Target, a DUF4402 domain-containing protein: MWRYMVLALLFASHWAKAQDISVVKKLSFGTIAIIDQNSAGTVTIEPNVRPQTSSNILFVEFGHAAEILLTDFPHNRQISVQSTIYNDWFGYWNLGASDAFQLTELYHEKAIYTDSVGSGEFKVGGQLRFAGNGKSLSDGVQTLNVEITLSY

Starting minibinder: MKKTIGFRPRYEEDENLDLKDLLEEAKDELEDEEYKALAERVDKLLEENDEDSNIALLISIDFDLFIKE

Predicted complex (target, then binder):
């Protein structure tokens, strides 16, 4: 009898809901036109603010902040949001070096609060700097050494 | 408890545009002050450079966010 109770407890623990993080919207810098490839520029996406660029860059399609949803977190809990940027260049330029764009800032709340059912949401914006060194780009996908850490 | 989100930029060069064509496309999409600033910048570039070499680079940039293990 107690052996079946132990097995049932083990099976119940395999079915317990776990906290989850969903990216509802990715961080998008949109489609930009760089009108002077020899001039540095910026693209800025702040949460709840109209996207902005420097004078040598124009939005063809606006970007938007990322939206991140937390579910099944502890109820009514403060979640700390911290970001770290270590190696932040991307866009191949020369001999495999990633030096066309630099992620210079991340914009986000420093804390969010989960509700009575363990749900929460926050936005992530960013700022890019275009180097403006006149070199060609290649299409690509990279992984940056950039992180957002959630903790409680 | 600690959870970490990583960043993966995805970037793609679209078609390049002549700066004159860029101004024509922007005219209906920008507010007057934004259009004026763009036109002044383009005029300056055309004065300084050969027209055949004045092409805007169009690029799409998105960041895929992913949960690190």
């Amino acid at each position: 009898m107690w052996r079946y109770m132990v097995l049932a407890l083990l099976f119940a623990s395999h079915w317990a809901k776990a906290q989850d993080i969903s990216v509802v919207k990715k961080l998008s810098f949109g489609t930009i036109a760089i009108i002077d490839q020899n001039s540095a520029g910026t693209v800025t996406i702040e949460p709840n603010v109209r996207p902005q660029t420097s004078s040598n860059i124009l939005f063809v399609e606006f970007g938007h902040a990322a939206e991140i949803l937390l579910t099944d977190f502890p109820h009514n809990r403060q979640i700390s949001v911290q970001s770290t940027i270590y190696n932040d260049w991307f866009g191949y330029w020369n001999l495999g070096a990633s030096d066309a764009f630099q992620l210079t800032e991340l914009y986000h709340e420093k804390a969010i609060y989960t509700d009575s059912v363990g749900s929460g949401e926050f936005k992530v914006g960013g700022q890019l700097r275009f180097a403006g060194n006149g070199k060609s780009l290649s299409d690509g996908v990279q992984t940056l050494n950039v992180e957002i850490t959630l903790s409680y | 408890m600690k959870k970490t989100i990583g960043f993966r930029p995805r970037y793609e060069e679209d078609e390049n545009l002549d700066l004159k064509d860029l101004l024509e496309e922007a005219k209906d999409e920008l507010e007057d002050e934004e259009y004026k600033a763009l036109a002044e910048r383009v005029d300056k570039l055309l004065e300084e450079n050969d027209e055949d070499s004045n092409i805007a680079l169009l690029i799409s940039i998105d960041f895929d966010l992913f949960i690190k293990e």

Every structure and outcome here is a computed prediction, not a laboratory measurement.

## Mutant 1

What's the verdict on changing the binder's isoleucine 5 to histidine and proline 9 to isoleucine?

Prediction: Unfavorable, with much weaker binding. Position 5 loses its packing against target Ile68 and its backbone hydrogen bond to Ile148, while position 9 lets go of target Phe90 and Gln142. Either substitution could loosen the binder's first strand. The starting design remains the parent, on which the next mutant is built.

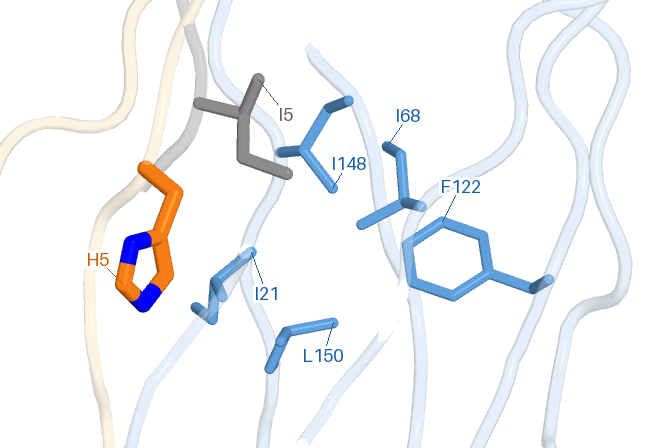
Isoleucine 5 (gray) to histidine (orange), with target Ile68 and Ile148 in blue. In every panel, a dashed line is a polar contact in that particular model; the description keeps to bonds found in a majority of the models.

## Mutant 2

Are lysine 3 to threonine and leucine 45 to tyrosine positive, negative or null for affinity?

Prediction: Null, most likely. Thr3 still touches target Ile21 and bonds to the backbone of Leu150, and Tyr45 still rests against target Ile35 and Asp36. The parent stays.

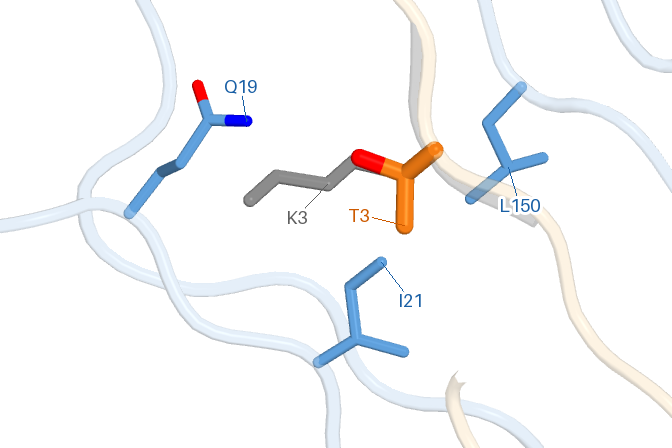
Lysine 3 to threonine, beside target Ile21 and Leu150.

## Mutant 3

What is the binding consequence of arginine 10 to tyrosine with glutamate 12 to glutamine?

Prediction: None. Gln12 removes a negative charge beside target Asp139, but Tyr10 only grazes target Val141, where arginine packs. These effects may cancel or simply be small, and neither substitution is kept.

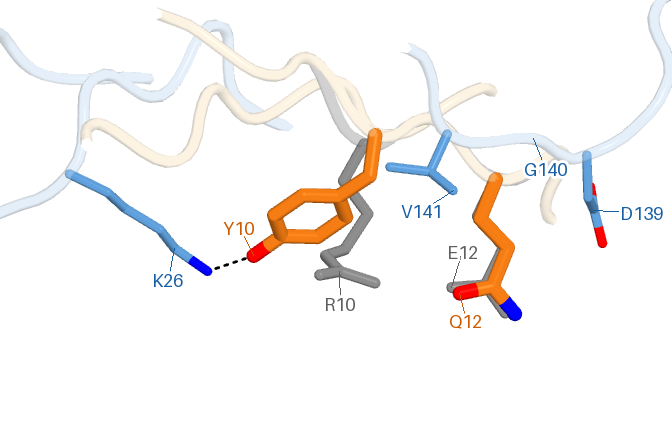
Arginine 10 to tyrosine and glutamate 12 to glutamine, near target Asp139 and Val141.

## Mutant 4

How does affinity respond to arginine 8 to glutamine and leucine 22 to asparagine?

Prediction: It falls sharply. Gln8 still meets target Val141, but position 22, in the binder's first helix, trades target Ala33 and Leu58 for Val60. A polar amide probably suits this hydrophobic patch poorly, though it is not tested alone.

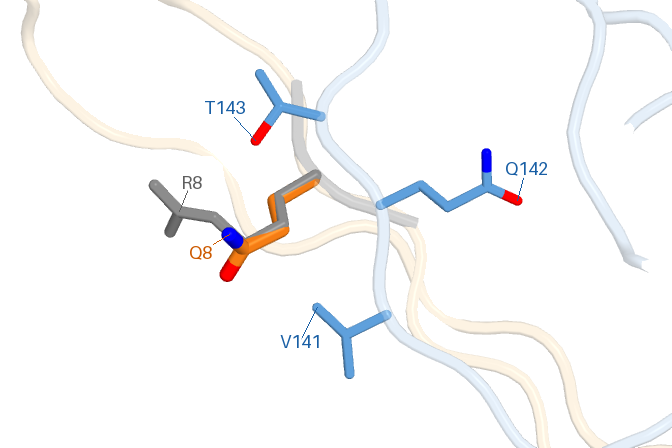
Arginine 8 to glutamine, beside target Val141 and Thr143.

## Mutant 5

Would binding suffer with methionine 1 to leucine and serine 60 to leucine?

Prediction: Yes, it would. Leu1 holds target Tyr152 but loses Gln19. In the binder's last strand, Leu60 lacks the hydroxyl that lets serine hydrogen-bond to target Thr31. Either loss may contribute.

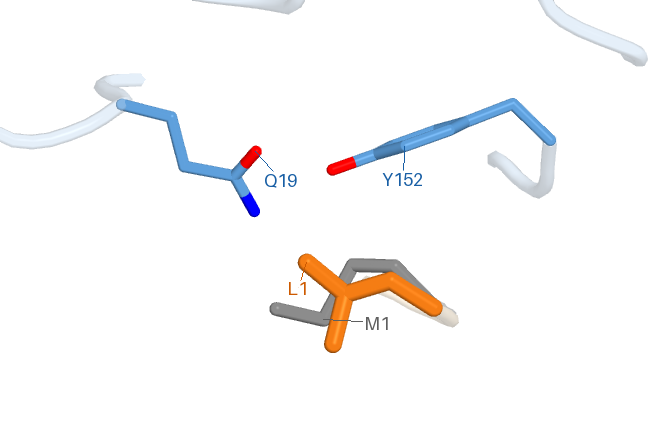
Methionine 1 to leucine, with target Gln19 and Tyr152.

## Mutant 6

Do aspartate 14 to valine and glutamate 34 to aspartate damage the interface?

Prediction: No, binding likely benefits greatly. In a binder loop, Asp14 hardly reaches the target, whereas Val14 packs against target Leu137, Ser138 and Asp139, with a backbone hydrogen bond to the last. Shedding a negative charge may ease that approach. Asp34 preserves the salt bridge to target Arg50 and adds contact with Phe62. Both substitutions pass into the new parent.

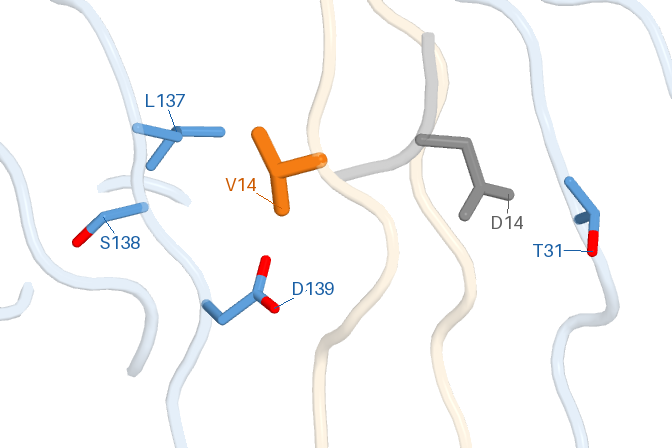
Aspartate 14 to valine, with target Leu137, Ser138 and Asp139.

## Mutant 7

What's the binding verdict on isoleucine 5 to valine and leucine 57 to arginine?

Prediction: Unfavorable, with weaker binding. Both keep their backbone hydrogen bonds, but the shorter Val5 no longer packs against target Ile68 and Ile148, and charged Arg57 gives up packing with target Ile34 and Leu137. Backbone pairing apparently needs hydrophobic support.

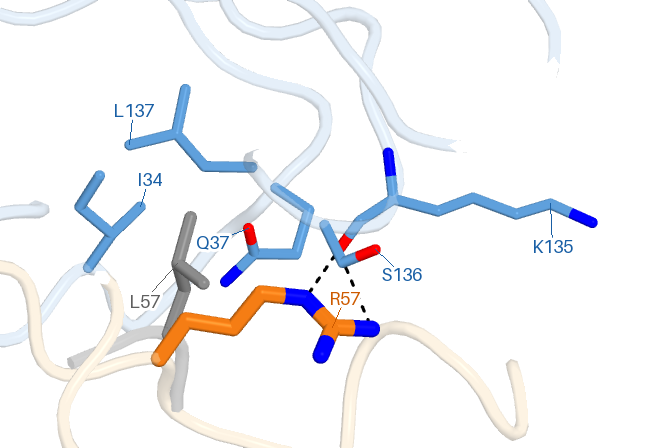
Leucine 57 to arginine, near target Ile34, Ser136 and Leu137.

## Mutant 8

How do isoleucine 55 to methionine and phenylalanine 63 to tryptophan rate for affinity?

Prediction: Strongly negative, most likely. Position 55 only brushes target Ile35 either way. Phe63 sits among target Leu27, Phe29, Phe90, Leu103, Leu128 and Leu144. Tryptophan loses the Leu128 contact, and binder Phe7 loses its backbone bond to target Leu144, suggesting that the larger ring disturbs this pocket.

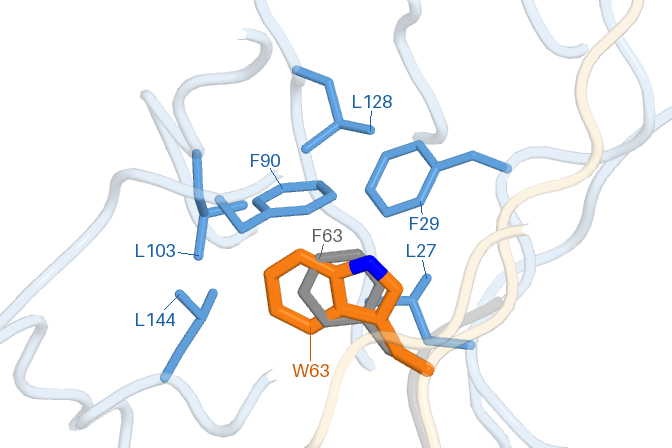
Phenylalanine 63 to tryptophan, among target Phe29, Phe90, Leu128 and Leu144.

## Mutant 9

What, briefly, is the binding consequence of isoleucine 5 to phenylalanine with leucine 22 to glutamine?

Prediction: Steep decline. Phe5 adds contacts with target Ile21 and Leu150, but Gln22 leaves target Ala33 for Val60, as asparagine does. Polarity at position 22 is again a suspect, although crowding by Phe5 remains possible.

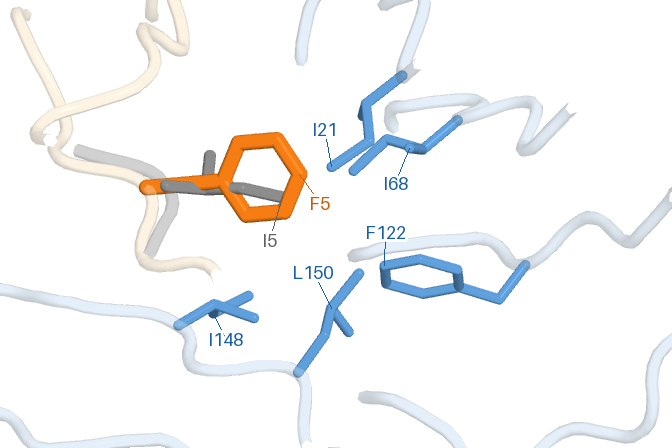
Isoleucine 5 to phenylalanine, among target Ile21, Ile68, Ile148 and Leu150.

## Mutant 10

What happens to affinity with proline 9 to leucine and valine 14 to histidine?

Prediction: It drops a long way. Leu9 retains proline's contacts, but His14 loses valine's hold on target Leu137 through Asp139. Between them, binder Tyr11 loses its packing with target Phe90 and its hydrogen bond to Gln142, so the whole segment seems less well seated.

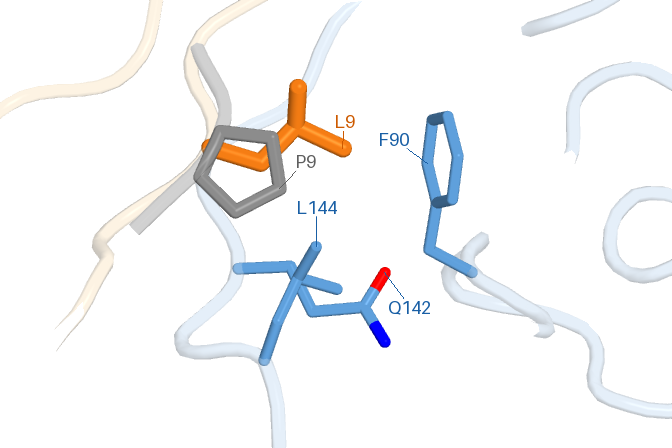
Proline 9 to leucine, with target Phe90, Gln142 and Leu144.

## Mutant 11

Would binding suffer from arginine 10 to histidine and leucine 22 to methionine?

Prediction: No, it would hold steady. His10 keeps target Val141. Unlike the amides, Met22 reaches target Val60 without leaving Ala33, which fits a preference for hydrophobic side chains here. The parent is unchanged.

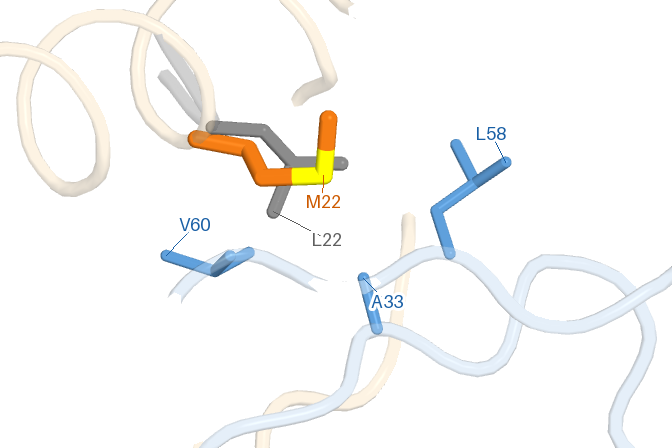
Leucine 22 to methionine, near target Ala33 and Val60.

## Mutant 12

Is the interface harmed by lysine 3 to leucine and leucine 45 to phenylalanine?

Prediction: Yes, binding likely suffers badly. Leu3 adds target Phe73 and Phe45 keeps target Ile35, so local contacts don't explain it. Farther away, binder Tyr11 loses hydrogen bonds to target Gly140 and Gln142, which may matter more.

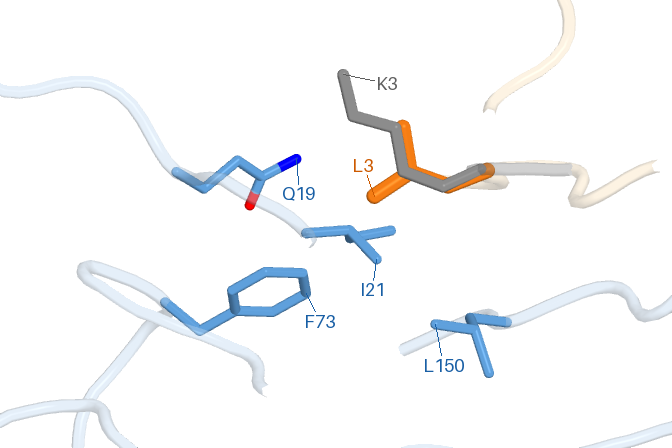
Lysine 3 to leucine, with target Ile21 and Phe73.

## Mutant 13

What's the verdict on phenylalanine 7 to leucine and glutamate 29 to arginine?

Prediction: Favorable, with stronger binding. In a binder loop, Arg29 replaces a negative charge beside target Glu61 and adds packing against Val60. Leu7 touches fewer residues than phenylalanine but retains target Val146, Ile148 and the backbone bond to Leu144. Relief of repulsion is a plausible reason, though neither substitution is isolated. This mutant becomes the parent.

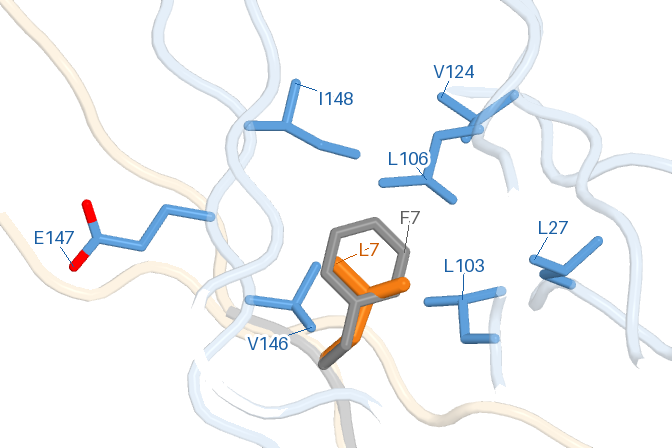
Phenylalanine 7 to leucine, near target Leu106, Val146 and Ile148.

## Mutant 14

Are lysine 2 to glutamate and arginine 10 to glutamate positive, negative or null for affinity?

Prediction: Probably null. Their respective contacts with target Thr149 and Val141 persist. Glu10 gains a salt bridge to target Lys26 as binder Asp62 loses its own, perhaps an even trade. The parent stays.

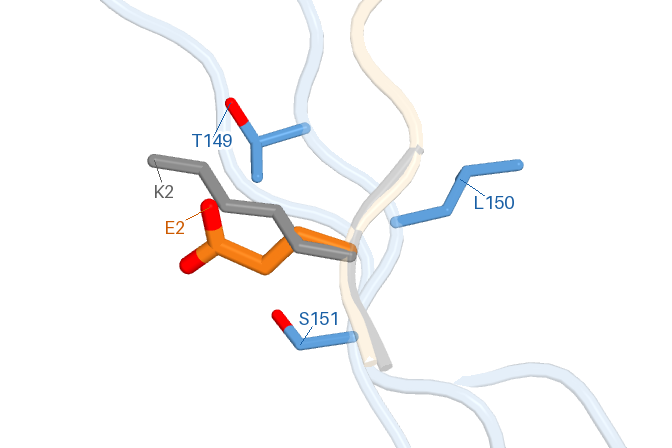
Lysine 2 to glutamate, beside target Thr149.

## Mutant 15

What is the binding consequence of methionine 1 to glycine with isoleucine 55 to aspartate?

Prediction: Marked decline. Gly1 keeps the backbone bond to target Tyr152 but has no side chain to lay against it. Position 55 scarcely meets the target before or after, so any harm from aspartate may come through the binder's own fold.

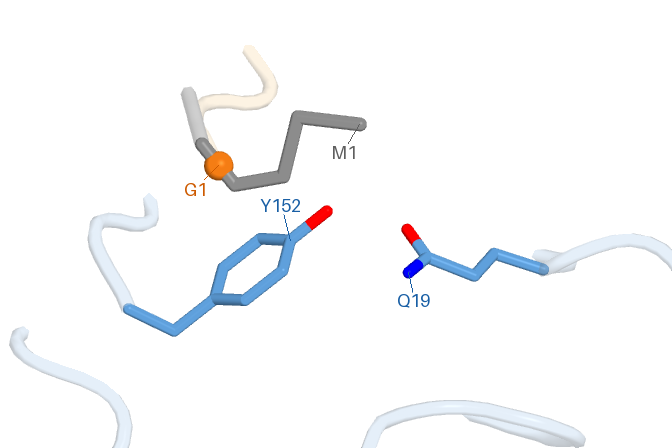
Methionine 1 to glycine, with target Gln19 and Tyr152.

## Mutant 16

How does affinity change with alanine 56 to leucine and leucine 58 to phenylalanine?

Prediction: It falls. Leu56 touches target Ala33 as well as Ile35, and Phe58 keeps target Thr31 and Val60. Binder Tyr11 stops packing against target Gln142, but the contacts offer no clear explanation.

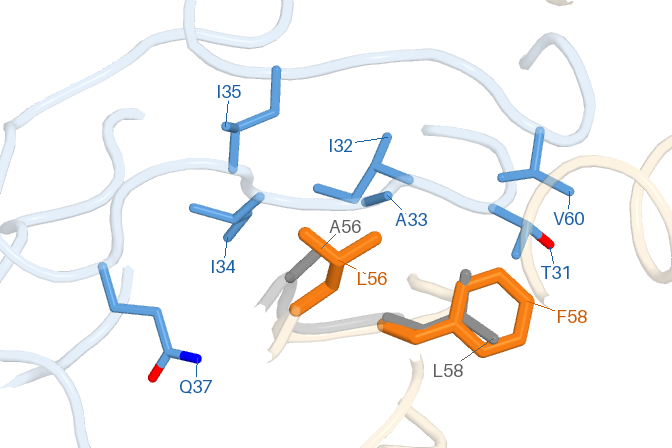
Alanine 56 to leucine and leucine 58 to phenylalanine, near target Thr31, Ala33, Ile35 and Val60.

## What the target wants

The best design is mutant 13, predicted to bind far better than the start. It carries phenylalanine 7 to leucine, aspartate 14 to valine, glutamate 29 to arginine and glutamate 34 to aspartate.

Final sequence: MKKTIGLRPRYEEVENLDLKDLLEEAKDRLEDEDYKALAERVDKLLEENDEDSNIALLISIDFDLFIKE

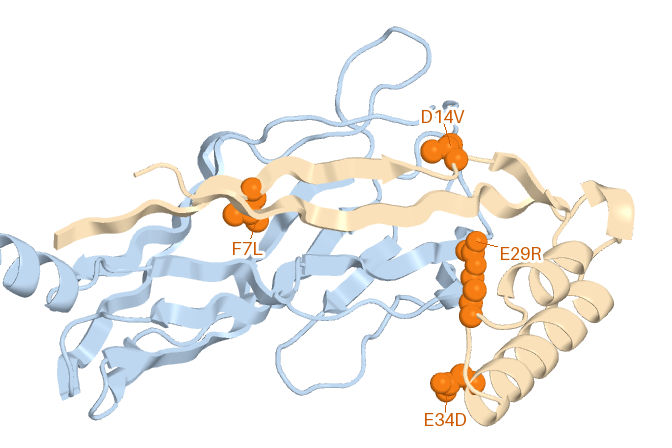
The final complex, with the target pale blue, the binder pale orange and the substituted side chains as orange spheres.

The predictions favor two binder strands that pair with the target's backbone and supply hydrophobic side chains: Ile5, Leu7, Pro9 and Tyr11 on one, and Leu57, Ile59, Ile61 and Phe63 on the other. They also favor preserving the hydrogen bonds of binder Tyr11 and Ser60. Outside these strands, the preferred designs have valine at 14, leucine or methionine at 22, arginine at 29 beside target Glu61, and aspartate at 34 beside target Arg50. Binder positions 2, 10 and 12 appear tolerant.

Because the substitutions come in pairs, individual blame is uncertain. Still, the predictions argue against polar amides at 22, charge at 55 or 57, extra bulk at 56, 58 or 63, replacing Met1 or Ile5, and changes that unseat Tyr11.